Editing a minibinder against a bacterial polyketide cyclase

We begin with a 64-residue minibinder that lays its second and third helices, and the loop between them, across a surface of strand and helix on a bacterial polyketide cyclase.

Target sequence: MELGFTVAVHAAKEKIWEYYSDIQKWYLWEKDLKSISLDKGFKTGSKGVMELDGMPPVHYVLSFVKENYGFCDKTETPFGNLYFNHEIIEAADKKVSVKHSVRLETDTMNAEKLSFLRQVFSNVPEAVLLLKRQAEL

Starting design: MDKEVDKFVDEMLELIEKKKNKDSDFLKEFLEDFKKQYKKYGNDPSFFSFSMDSVKRFIERVLE

Backbone model:
Amino acid sequence: MELGFTVAVHAAKEKIWEYYSDIQKWYLWEKDLKSISLDKGFKTGSKGVMELDGMPPVHYVLSFVKENYGFCDKTETPFGNLYFNHEIIEAADKKVSVKHSVRLETDTMNAEKLSFLRQVFSNVPEAVLLLKRQAEL
Amino acid sequence: MDKEVDKFVDEMLELIEKKKNKDSDFLKEFLEDFKKQYKKYGNDPSFFSFSMDSVKRFIERVLE
């Protein structure tokens, strides 16, 4: 099950990529971020920890990284694996959009897991808004 | 079900227009994307009811 959100961003894909690939810039678009680390460069397979306000430490893995196109971070939870996907979409006319999405990977979907996925996703629209504001400066 | 989502979207658009601010265009894009995704997955009542509540709270906070 996946929930996502796409909006136009009036900025070059390379500028948006800076806000993804420099994890210290995540403070500018992840509102509740308290701390973040990554053990290797911003590449597929790198592992890190982030702390969000009111949450225990979150261990994540960059499951996919493609420069100027997007990345995905993966977190394991008791309900299944969460995949946080971030896409930079450039149209033929150079118009750019950004899509943030959350996918819950589980063998069985139920009401409790759907509620969990929605609670996780509830933070995504604000992250996209803040990213858009930063990129369009 | 489609009628409930259409009513919700109309109510949120009305709120956005009444409380207009610098982020109103963003919120309209957000709401249109929500409507498209709902039409794709909207046969699941659990999905529908939870998503609308989160959407409403976000819109209200941005319009604050």

The binder's F26 nestles among target residues F5, V7, V128, L129 and K132, while its F30, F58 and V62 extend the nonpolar contact. Its connecting loop gathers around the target's R118. Every structure and binding effect here is computed, not measured. Each step edits the best design so far, the current lead, and only improvements are carried forward.

Step one, K22I with R61K, is predicted to weaken binding. The binder's K22 sits near a like charge, target R133, and its R61 forms a salt bridge with target E126. Removing a repulsion sounds helpful, but the variant cannot be placed reliably, so the cause stays open.

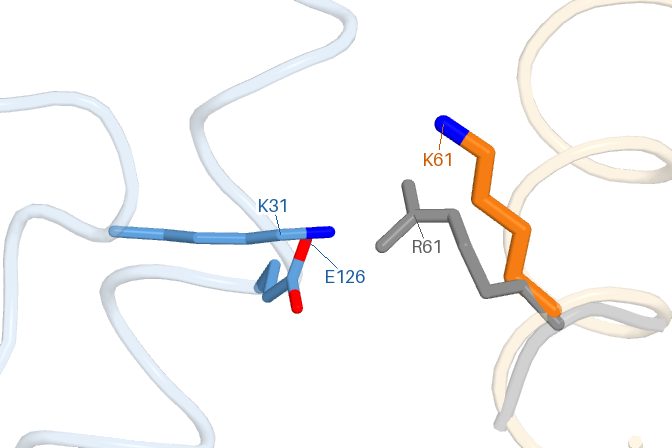
R61K overlaid on the earlier pose near target K31 and E126, with the old side chain gray, the new one orange and target residues blue. The close-ups each come from a single predicted structure, whose polar contacts are dashed; some don't hold up in repeat predictions, and the text doesn't count them.

Step two combines D23F, Y41Q and S51K, and computed binding goes down sharply. Phenylalanine cannot keep the salt bridge from binder D23 to target R133, and the new lysine may repel target R118. Both are inferences, as the variant's position is uncertain.

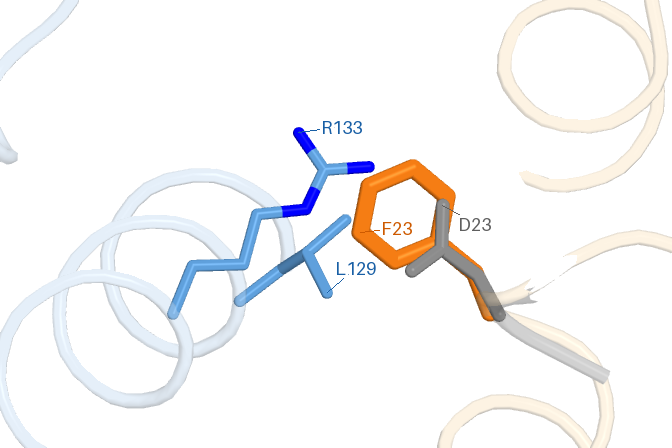
D23F overlaid on the earlier pose, beside target L129 and R133.

In step three, E29M and D33Q lower computed binding. The original residues lie along the target's strand, E29 against V7 with a hydrogen bond to the backbone of A8, and D33 against F5. No dependable complex emerges, but methionine would probably forfeit that bond.

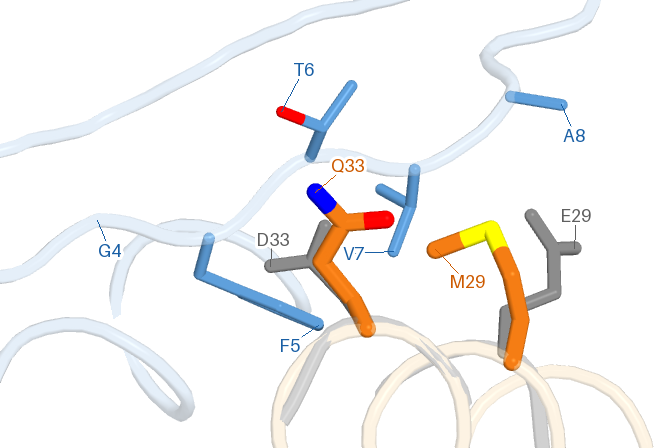
E29M and D33Q superimposed on the earlier pose, along target G4 to A8.

Step four brings F26V, F47D and S51E, which are predicted to weaken binding. Valine likely underfills the space F26 occupies, and aspartate puts charge where a ring meets target M1, L3 and R118. Lacking a trustworthy structure, we cannot divide the blame.

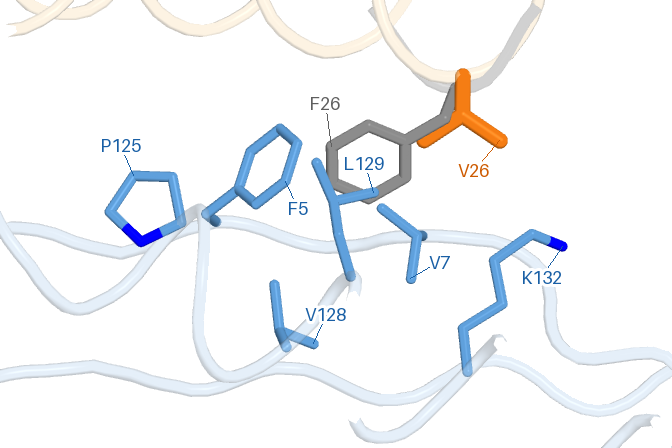
F26V among target F5, V7, V128, L129 and K132.

With D23E and F48L in step five, computed binding is about unchanged. Glutamate preserves the salt bridge to target R133, position 48 gives up only a glancing contact with target R118, and binder F47 picks up target L114. We keep the starting design.

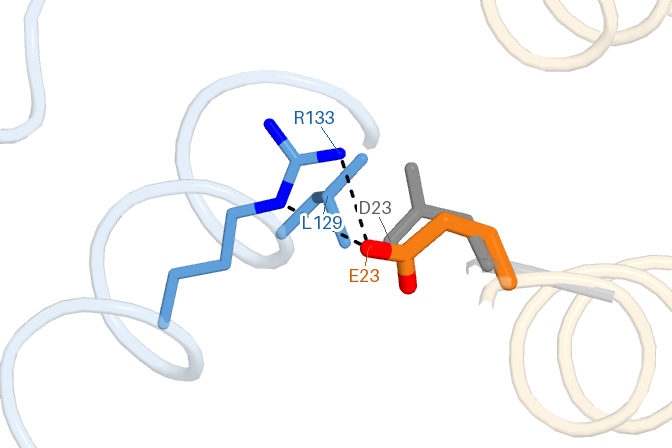
D23E beside target L129 and R133.

Step six tries S46E and F50I, and computed binding goes down. Both original residues engage target R118, S46 by a backbone hydrogen bond and F50 by packing. An aromatic face may suit arginine better than isoleucine does, though the new contacts are unresolved.

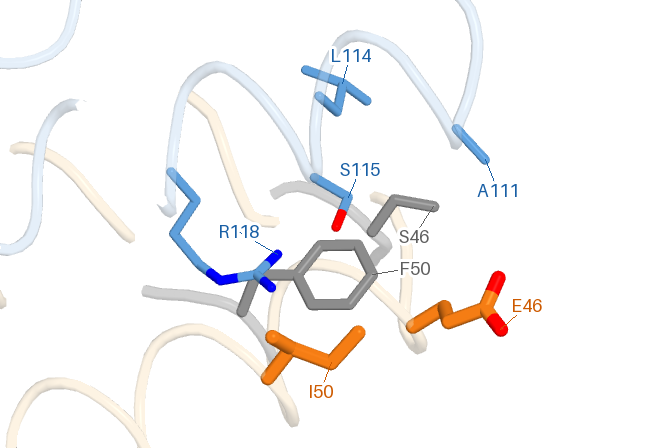
S46E and F50I near target A111, L114 and R118.

Step seven, S49P with R61K, is predicted to strengthen binding. Lysine keeps the bridge to target E126 and remains near target K31. Proline just grazes target R118, but binder F48 gains a backbone hydrogen bond to that arginine, while binder Q37 loses its bond to target G4. Proline restricts the backbone, so it may help shape the loop. Both edits enter the current lead, and R61K has now gone both ways with different partners.

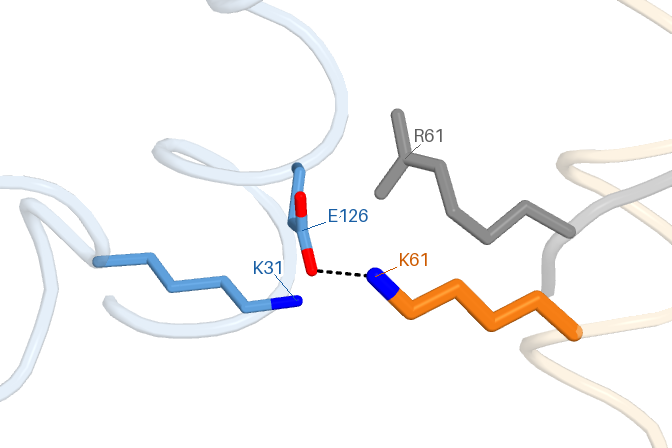
R61K with target K31 and E126.

At step eight, L15K, F47K and P49D send computed binding far down. Binder F47, now against target L114, becomes charged, and the proline disappears. L15 has no lasting target contact, so its replacement might disturb the binder's own fold. There is no reliable model to check these ideas.

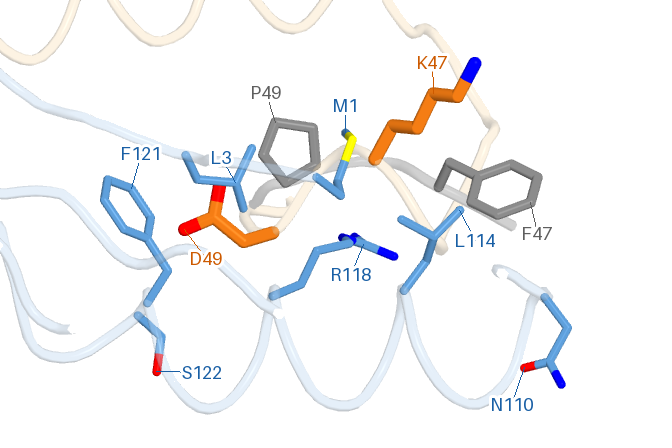
F47K and P49D overlaid on the earlier pose, near target M1, L3, L114 and R118.

Step nine, with F30S, F58Y and V62L, is predicted to weaken binding greatly. Serine removes a ring spanning target F5 and P125, while the other edits alter contacts with target P125, E126 and L129. Lost nonpolar packing is a plausible cause, although how this variant sits is unclear.

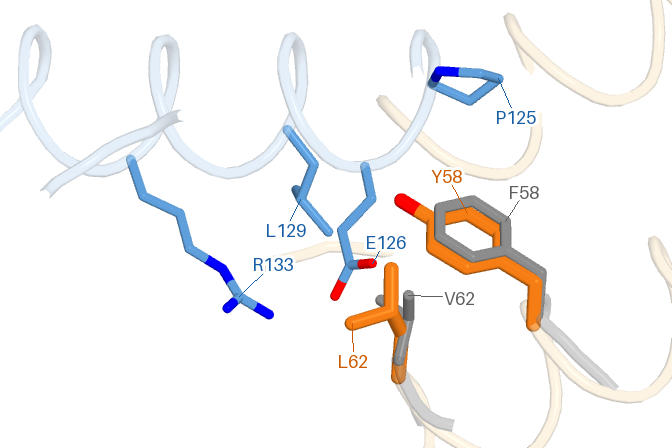
F58Y and V62L superimposed on the earlier pose, facing target P125, E126 and L129.

Step ten makes F26L, F48Y and P49W, and computed binding falls steeply. The binder's well-surrounded F26 shrinks, and bulky tryptophan replaces the loop's proline. Either could spoil the fit, and the variant finds no convincing placement.

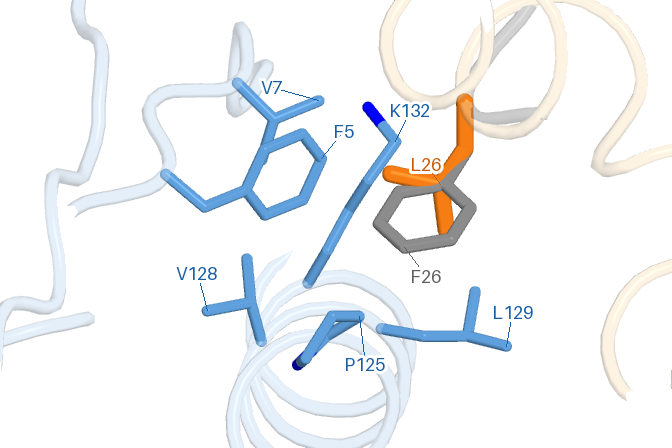
F26L overlaid on the earlier pose, among target F5, V7, V128 and L129.

In step eleven, E29Q and F48L, computed binding goes up. Glutamine retains the contact with target V7 and the hydrogen bond to the backbone of A8, and now also rests against A8. Leucine keeps the bond to target R118, which comes from the binder's backbone and needs no ring. Elsewhere, binder D25 gains a salt bridge to target K132, and binder P49 reaches target L3. The benefit may be spread across these contacts, and both edits join the current lead.

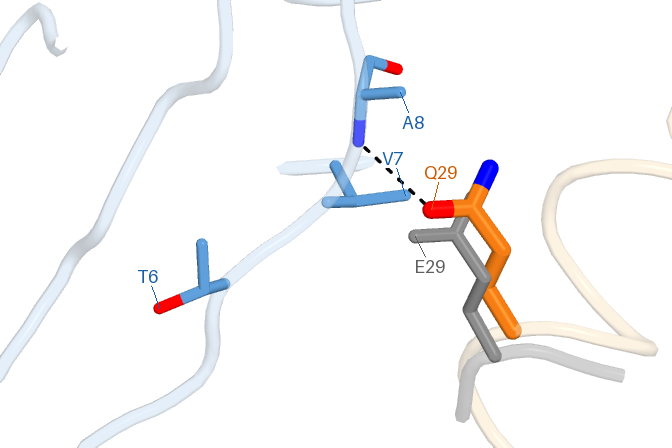
E29Q alongside target T6, V7 and A8.

Step twelve pairs D33N with F50L and is predicted to weaken binding substantially. Asparagine stays against target F5 and even adds a hydrogen bond to the backbone of T6. But binder F50 by now sits against target F121, S122 and P125, and leucine only brushes the latter two. That lost packing probably outweighs the new bond.

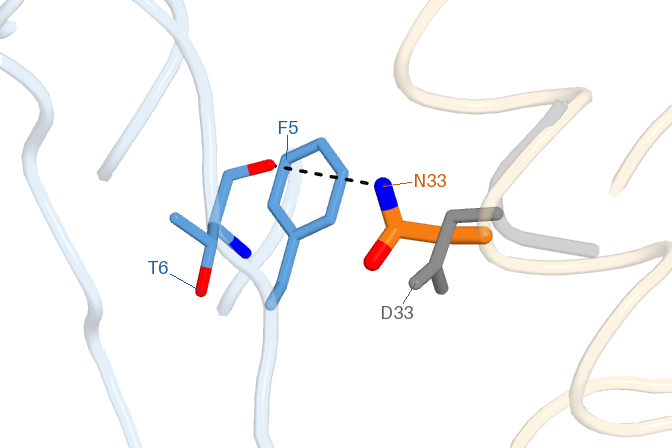
D33N beside target F5 and T6.

For F50R and F58L in step thirteen, computed binding drops a long way. Both rings touch target P125 in the current lead. The new arrangement is uncertain, but a charged chain and a smaller leucine seem poor substitutes for those broad nonpolar faces.

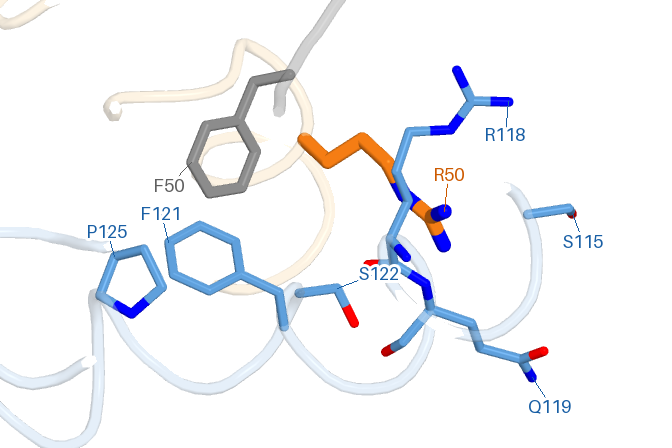
F50R near target R118, F121, S122 and P125.

Step fourteen introduces S46L, F47L and D53E, together predicted to strengthen binding. Position 46 trades its backbone hydrogen bond to target R118 for packing against target A111. Binder L47 only skims target M1 and L114, E53 makes no persistent contact, and P49 leaves target L3. The new nonpolar contact may help, but the contacts do not fully explain the gain. All three edits pass into the current lead.

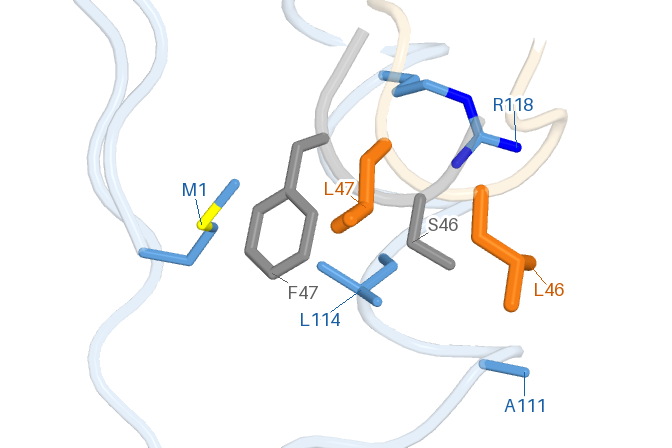
S46L and F47L with target M1, A111, L114 and R118.

Step fifteen tests F26M, Q29W and Y41L, and computed binding goes down markedly. The ring at binder position 26 is lost again, and tryptophan is unlikely to reproduce glutamine's bond to target A8. We infer this from the old contacts, since the new ones cannot be trusted.

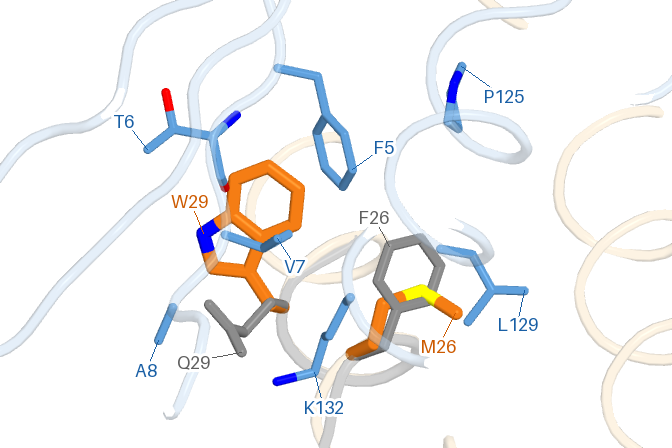
F26M and Q29W overlaid on the earlier pose, near target F5, V7, A8 and L129.

In step sixteen, D25G, F58Y and V62A are predicted to weaken binding severely. Glycine removes the bridge to target K132 and may loosen the helix, tyrosine adds a hydroxyl near target P125 and E126, and alanine offers target L129 less surface. The complex is too uncertain to single out a cause.

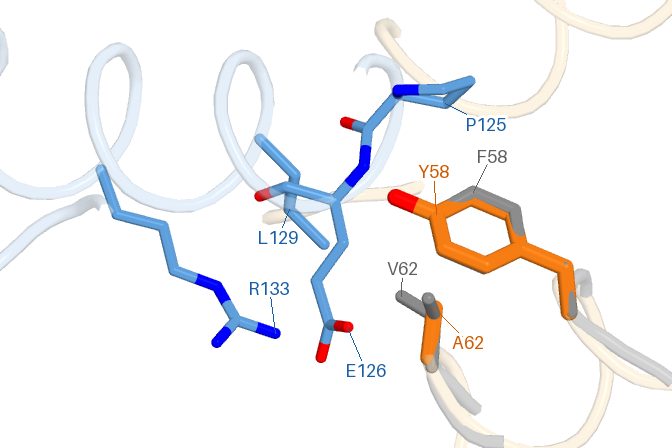
F58Y and V62A superimposed on the earlier pose, facing target P125, E126 and L129.

The best design is therefore the one from step fourteen, carrying E29Q, S46L, F47L, F48L, S49P, D53E and R61K. Its predicted binding is far stronger than the start's, and its interface is modelled with confidence.

Final design: MDKEVDKFVDEMLELIEKKKNKDSDFLKQFLEDFKKQYKKYGNDPLLLPFSMESVKRFIEKVLE

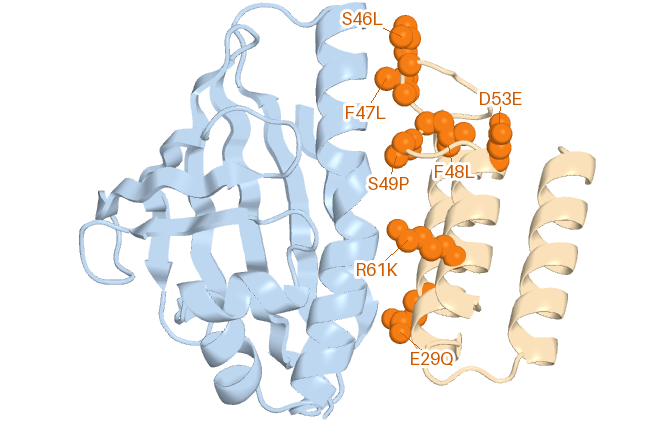
The whole final complex, with the target pale blue, the binder pale orange and side chains that differ from the start as orange spheres.

So what does this target want? The predictions favor phenylalanine at binder positions 26, 30, 50 and 58, covering the largely nonpolar surface from target F5 and V7 to F121, P125 and L129, with binder V62 alongside. Around that center, they favor acids at 23 and 25 facing target R133 and K132, a positive charge at 61 facing target E126, and glutamine at 29 bonding to the target's strand. In the loop, they favor proline at 49, leucine at 46 against target A111, and a backbone able to hydrogen-bond with target R118, a job done in the final design by binder P45.

They disfavor replacing those phenylalanines, putting charge at 47, or removing the salt bridges. Because the edits always come in groups, these preferences are inferred from combinations, and none is established for one residue alone.